# Questions about a minibinder and its carboxyltransferase target

A tryptophan, with its broad double ring, stands near one end of this site on a CoA carboxyltransferase C-terminal domain-containing protein from Petrosaviidae. A loop leads up to it, and beyond it runs a helical surface where aromatic and aliphatic side chains mix with arginines.

Target sequence: MAAKGVIGKVVDWEESRAFFYRRLRRRVSEDALAKEVKEAAGEKLSHKSALESIMRWYLASKGSEGDSEKWNEDESFFAWKDDPKNYEKYLEELKAERVSKWFSHLAESSDVKALPNGLSLLLNKMHPSKREQVMDGLRQLLG

Starting binder, 65 residues in three helices: SELERILEELRTLLAKILENPGNEAAIEKYMQEIGEALAAAFEYAKREGMTQEELHAALASVFQQ

Predicted starting complex, target first:
Amino acid sequence: MAAKGVIGKVVDWEESRAFFYRRLRRRVSEDALAKEVKEAAGEKLSHKSALESIMRWYLASKGSEGDSEKWNEDESFFAWKDDPKNYEKYLEELKAERVSKWFSHLAESSDVKALPNGLSLLLNKMHPSKREQVMDGLRQLLG
Amino acid sequence: SELERILEELRTLLAKILENPGNEAAIEKYMQEIGEALAAAFEYAKREGMTQEELHAALASVFQQ
């Protein structure tokens, strides 16, 4: 692990500089993805919680849940993040959960009977392509 | 001191990146500036006779914020 290489007294100045540059680049990469996670989940999610989610997703993808040394392998993390297919389903799940919580609030409302008419009004105001996306998703869900 | 100014520049550059998370061109520009600031910090440490251990401790403070 690159971090252990810096512990040694034999690390030259150029290797030390490269290490810190890589660690700063790692921080930037983590923060960028954490922002995407927070946007998907909504404004309530803290930065720390977003990073914890990313760590769980990454380690699960490597079969190494809870392995902090695997989490510190910077180049493996960069490669994982560079391919959005490795995490985009988790982002979509967060978005779906946010929408589900919103509907749950409406379902608990005394106005739940108005939901079909309210949904109809919403769908009629949507751009046709977005409306078709929503309708396709509902058809799949409701089967 | 010169080192403290460089450390503050690093913190500022990181903050600017965080304010522009989807802007790849800005991020690349700020990362280049980070590389230059790190080089300046290492040159300062060599010129002033700092040990690598002393410099590492100073740089680690950038990660705490």

The tryptophan is the target's Trp13, and the surface continues through Arg17, Phe20, Tyr21, Leu24 and Val28. Each variant is made from the working design, the best binder so far, and compared with it. All structures and binding effects here are computed, and would need confirming by experiment.

## Q52H

Might you tell me whether Q52H, in helix 3, makes this a weaker or a stronger binder?

A weaker one, by prediction. The binder's Gln52 hydrogen-bonds to the backbone of target Val11 and rests against Trp13. Histidine touches both residues but makes no such bond, perhaps because a rigid ring places its polar atoms less freely than glutamine does. Gln52 stays.

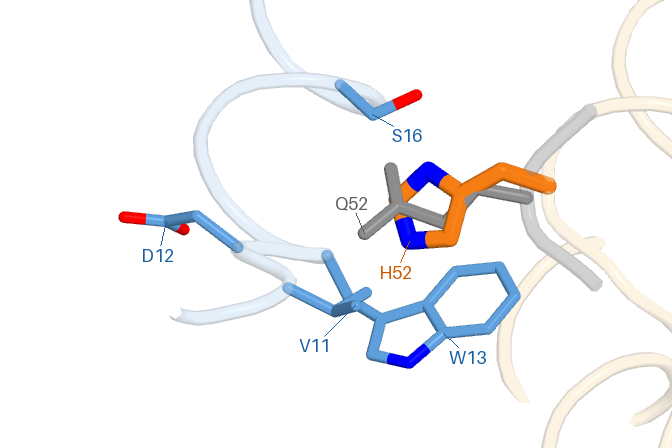
Q52H near target Val11, Asp12, Trp13 and Ser16, with the old side chain gray, the new one orange and target residues blue. In every panel, a dashed line is a polar contact in that particular model; a bond that most other predictions lack is treated as absent in the text.

## A39F

After A39F in helix 2, does the binder hold the target more or less avidly?

Apparently neither; predicted binding is about the same. Alanine only grazes target Arg17, while phenylalanine lies against it. The added contact brings no clear benefit, and the mutation is not kept.

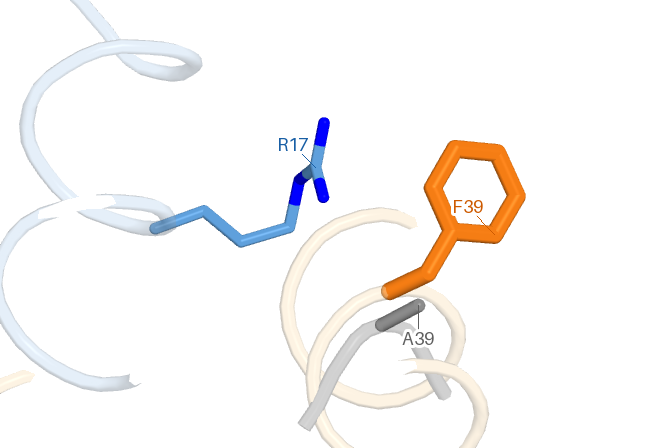
A39F beside target Arg17.

## E28Q

How should the E28Q variant rank against the working design?

About level in the calculations. Neither glutamate nor glutamine at this helix 2 position keeps a lasting contact with the target, which probably explains why removing the charge matters little. Glu28 remains in the binder.

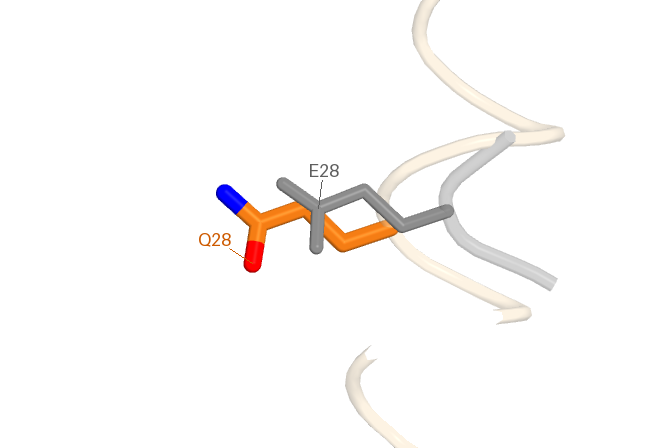
E28Q, with no target residue near enough to draw.

## I17F

I was wondering, does I17F in helix 1 weaken or strengthen binding?

It is predicted to weaken it greatly. The binder's Ile17 nestles against target Val28, whereas the variant has no reliably modelled binding position. A large, flat ring may not fit where the branched aliphatic chain does. Isoleucine is retained.

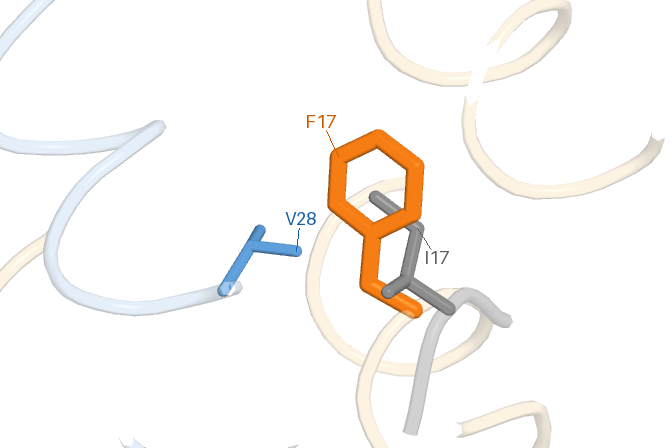
I17F near target Val28, with the variant laid onto the earlier design's pose.

## G35L

With G35L in helix 2, is the target bound more or less avidly?

Less avidly, the prediction suggests. Glycine scarcely reaches target Tyr21, and leucine packs against it. That looks like a gain, so the contacts do not explain the loss. The leucine is dropped.

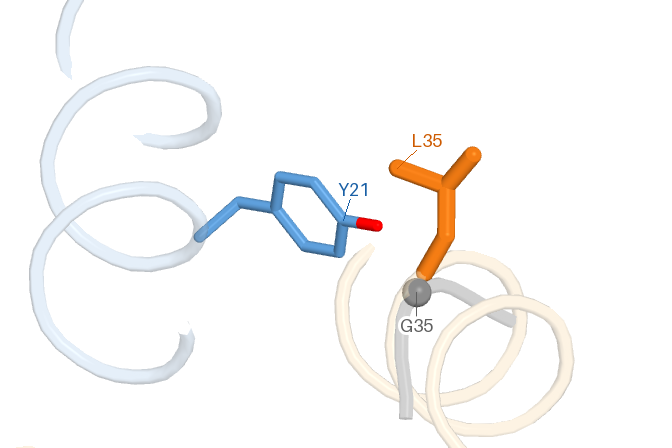
G35L next to target Tyr21.

## F63L

Where does F63L, near the end of helix 3, rank against the working design?

Above it in predicted binding. Like phenylalanine, leucine sits against target Phe20, Arg23 and Leu24 and has a backbone hydrogen bond to Arg27. With the partners unchanged, the reason is uncertain, though a smaller, more flexible hydrophobic side chain may settle among them more easily. F63L joins the working design.

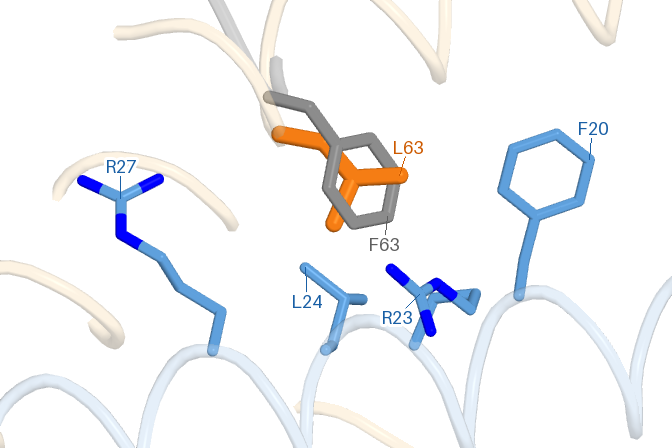
F63L among target Phe20, Arg23, Leu24 and Arg27.

## M31A and L38I

Could you tell me whether M31A and L38I, both in helix 2, make a weaker or a stronger binder?

A far weaker one, as computed. The binder's Met31 covers target Tyr21, Arg25 and Val28, while its Leu38 meets target Arg17, Phe20, Tyr21 and Leu24. The variant cannot be placed on the target with confidence. Alanine shortens one side chain and isoleucine moves the other's branch toward the backbone; either or both could be responsible. Neither is kept.

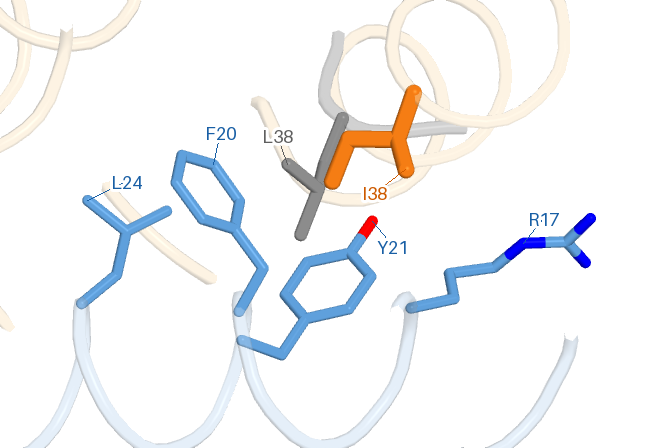
L38I amid target Arg17, Phe20, Tyr21 and Leu24.

## F42E

After F42E in helix 2, does the binder bind more or less avidly?

Less avidly, according to the model. The binder's Phe42 touches target Trp13, Ser16 and Arg17. Glutamate keeps the Trp13 contact and forms a salt bridge with Arg17, but the binder shifts. Among other changes, its Leu10 reaches target Phe20, while its Ile17 leaves target Val28 and its Lys46 leaves target Trp13. The salt bridge may not repay the cost of partly burying a charge. Phenylalanine stays.

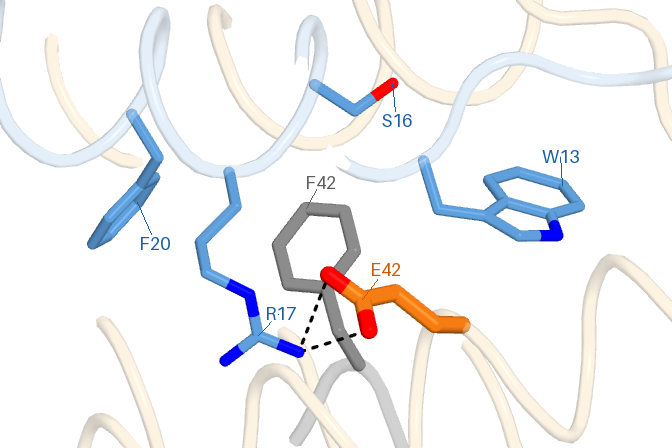
F42E with target Trp13, Ser16, Arg17 and Phe20.

## H56M and L63V

How does the variant with H56M and L63V, both in helix 3, compare with the working design?

It ranks far below in predicted binding. Methionine keeps histidine's contact with target Phe20 but loses its hydrogen bond to Ser16, which the binder's Gln52 picks up. Valine holds only target Leu24, giving up Phe20, Arg23 and the backbone bond to Arg27. The binder's Gln65 loses its backbone bond to that arginine too. Valine may be too short, but the mutations' effects cannot be separated, and both are discarded.

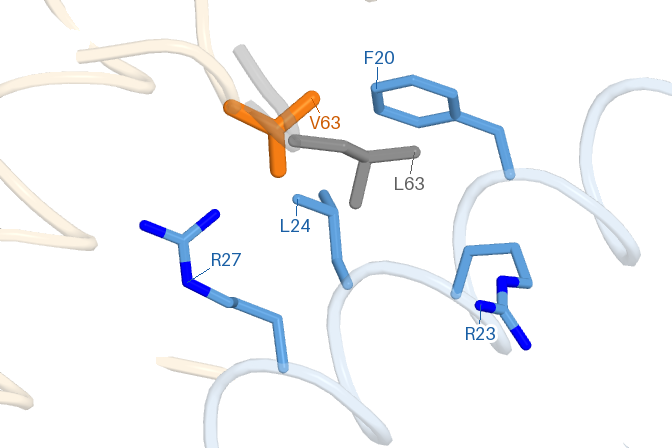
L63V with target Phe20, Arg23, Leu24 and Arg27.

## Q52I

Might Q52I leave this binder weaker or stronger?

Weaker, the calculation says. In the current working design, Gln52 leans on target Trp13. Isoleucine touches both Trp13 and Asp12, but the binder's His56 loses contact with target Phe20. Taken with the histidine result, this suggests that the spot prefers a flexible polar side chain. Glutamine is retained.

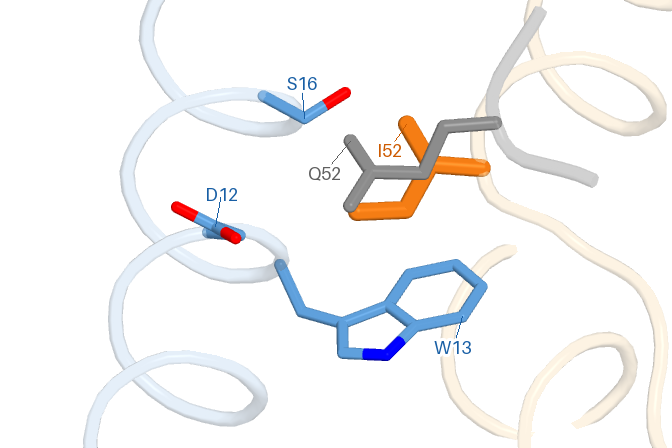
Q52I near target Asp12, Trp13 and Ser16.

## F42N

Does the binder take hold more or less avidly with F42N?

Neither, it seems; modelled binding looks about unchanged. Asparagine keeps phenylalanine's contact with target Trp13, trades Arg17 for Val11 and hydrogen-bonds to Ser16. The binder moves, with its Leu18 replacing its Ile17 against target Val28, among other exchanges. Gains and losses appear to balance, so an aromatic ring seems dispensable here. The working design keeps Phe42.

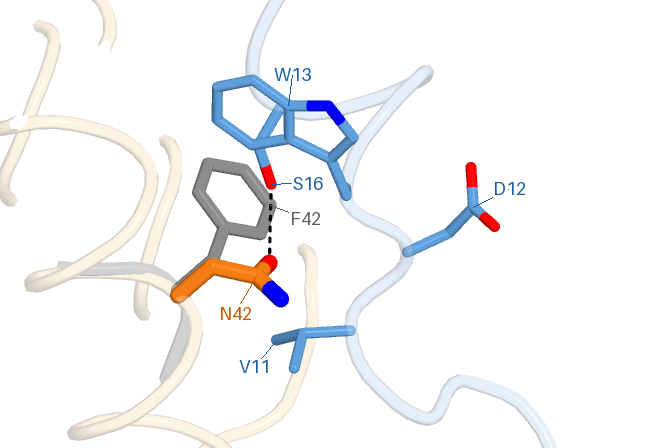
F42N near target Val11, Asp12, Trp13 and Ser16, with the old binder laid onto the new pose.

## L63H

How should L63H be ranked against the working design?

Far below it, by prediction. Leucine fits against target Phe20, Arg23 and Leu24, but with histidine no trustworthy complex emerges. A polar ring is probably a poor match for this largely greasy patch flanked by arginines. Leucine stays.

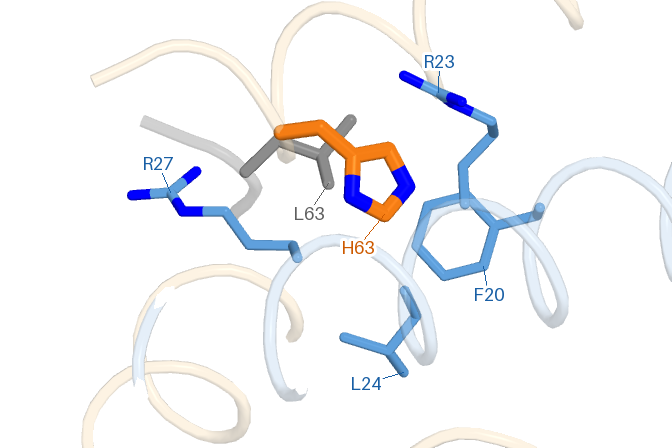
L63H beside target Phe20, Arg23, Leu24 and Arg27.

## L59G

Can you say whether L59G, in helix 3, weakens or strengthens binding?

It is expected to weaken it sharply. Leucine lies against target Phe20, which glycine hardly reaches. The binder's Phe42 gains a contact with that ring, but contacts with target Arg25, Val28 and Lys35 are lost elsewhere. Glycine likely costs both hydrophobic packing and helix stability, and is not adopted.

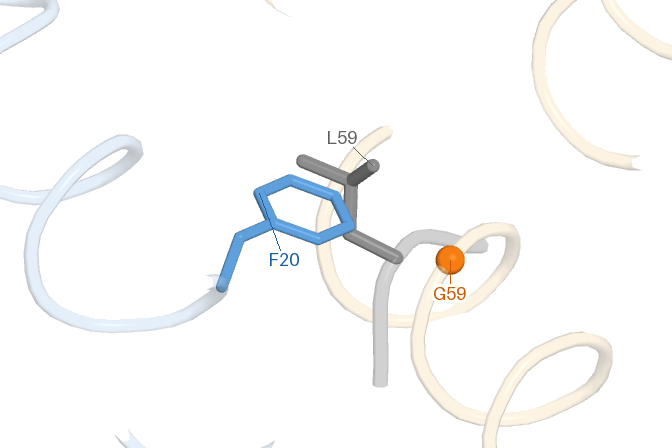
L59G at target Phe20, with the old binder laid onto the new pose.

## M31S and K46E

After M31S and K46E in helix 2, is the target held more or less avidly?

More avidly, the model suggests. Where methionine spans target Tyr21, Arg25 and Val28, serine has a backbone hydrogen bond to Tyr21. Where lysine rests on target Trp13, glutamate only brushes Gly8 and Lys9.

The binder also resettles, bringing its Leu10, Ile17 and Leu18 onto target Phe20, Leu24 and Val28, respectively, while giving up some earlier contacts. This new hydrophobic pairing may explain the gain, though neither mutation can be credited alone. Both enter the working design.

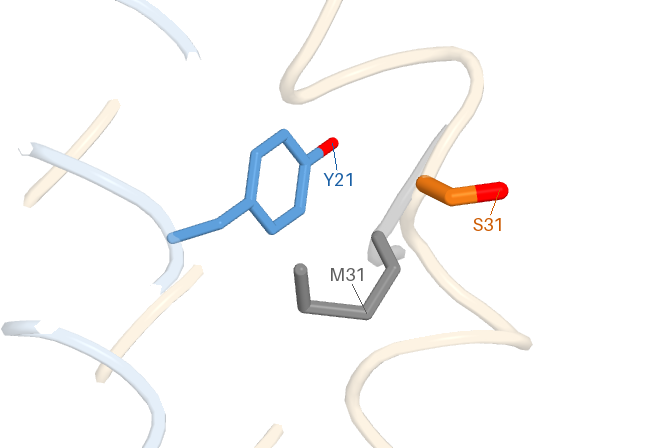
M31S beside target Tyr21, with the old binder laid onto the new pose.

## L55R

Where does L55R, in helix 3, stand relative to the working design?

Far below it in computed binding. Leucine only skims target Val11 and Ser16, yet the arginine variant has no dependable docking position. Such light contacts do not explain so large a loss; the long, charged side chain might disturb the binder's own packing. Leucine is kept.

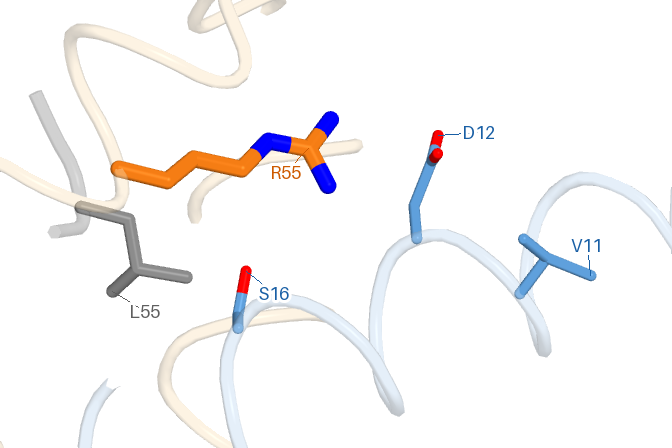
L55R near target Val11, Asp12 and Ser16.

## L18G

I was wondering about L18G in helix 1: is the binder weaker or stronger?

Much weaker, as predicted. The binder's Leu18 presses against target Val28 and Asp31 and has a backbone hydrogen bond to Lys35. Glycine retains only a faint touch on Asp31. The binder shifts, and despite new contacts with target Trp13, its Ile27 parts from target Tyr21 and Leu24. The leucine probably anchors this end of the interface, and it stays.

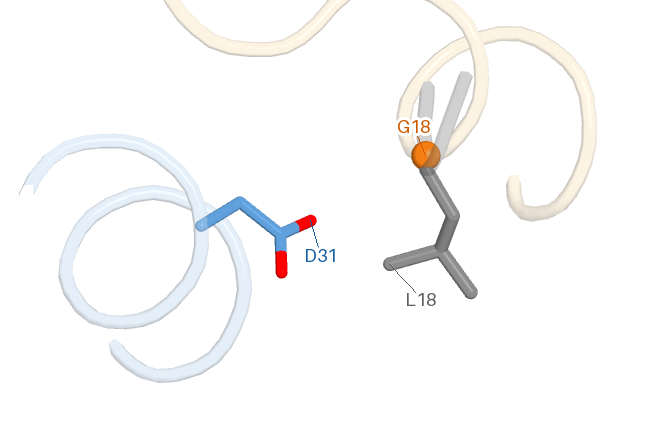
L18G near target Asp31, with the old binder laid onto the new pose.

## G35D

With G35D, does the binder bind more or less avidly?

More avidly, by the computed estimate. Glycine is only just in reach of target Trp13 and Tyr21. Aspartate forms a salt bridge with target Arg17, and both hydrogen-bonds to Tyr21 and lies against it. Elsewhere, the binder's Ala39, Phe42 and Thr51 gain contacts, while its His56 lets go of target Ser16. These polar partners may explain why aspartate helps where leucine does not, although leucine is tested in an earlier design. G35D is carried forward.

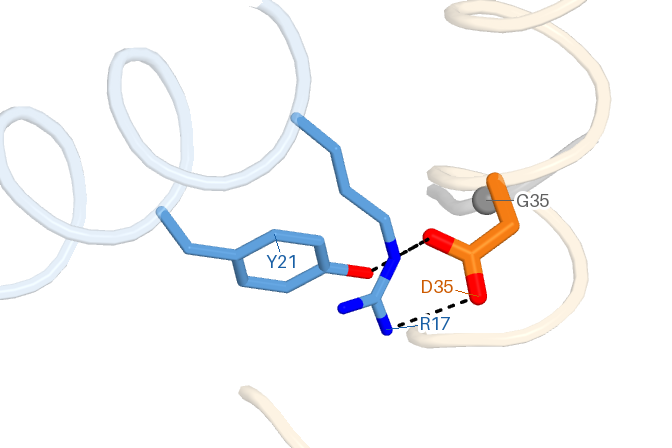
G35D with target Arg17 and Tyr21.

## E53F

How should E53F, in helix 3, rank against the working design?

Roughly level in predicted binding. Glutamate merely grazes target Lys9, and phenylalanine finds no consistent partner. The binder's Gln52 also stops packing against that lysine, at no evident cost. The position seems peripheral, and the mutation is left out.

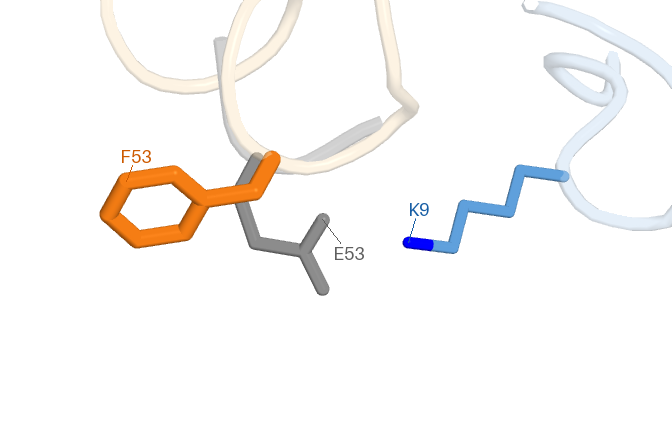
E53F near target Lys9.

## What does this target want from a binder?

The best design overall carries M31S, G35D, K46E and F63L. It is predicted to bind far better than the starting design, and its interface is modelled with confidence.

Final sequence: SELERILEELRTLLAKILENPGNEAAIEKYSQEIDEALAAAFEYAEREGMTQEELHAALASVLQQ

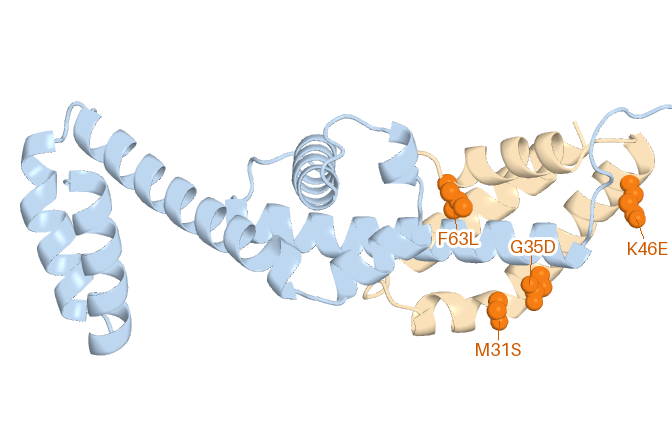
The whole final complex, with the target pale blue, the binder pale orange and side chains that differ from the start as orange spheres.

The predictions favor an aliphatic face over the target's Phe20, Tyr21, Leu24 and Val28. Single mutations point to the binder's Ile17, Leu18, Leu59 and Leu63 as important parts of it, and in the final model its Leu10, Ile27, Ile34 and Leu38 fill out the surface. Leucine is preferred to phenylalanine at binder position 63.

Around that face, they favor polar groups with well-placed partners. The binder's Asp35 pairs with target Arg17 and Tyr21, and its Gln52 ends up hydrogen-bonded to target Ser16 and the nearby loop backbone. Binder position 42, beside target Trp13, accepts phenylalanine or asparagine, while the binder's Ser31 and Glu46 are supported only as a pair.

In the binder, the predictions argue against glycine at 18 or 59, phenylalanine at 17, leucine at 35, glutamate at 42, histidine or isoleucine at 52, arginine at 55 and histidine at 63. The pairs M31A with L38I and H56M with L63V are also disfavored. An extra contact alone is no promise of better predicted binding, so each mutation is best judged by how the whole binder sits afterward.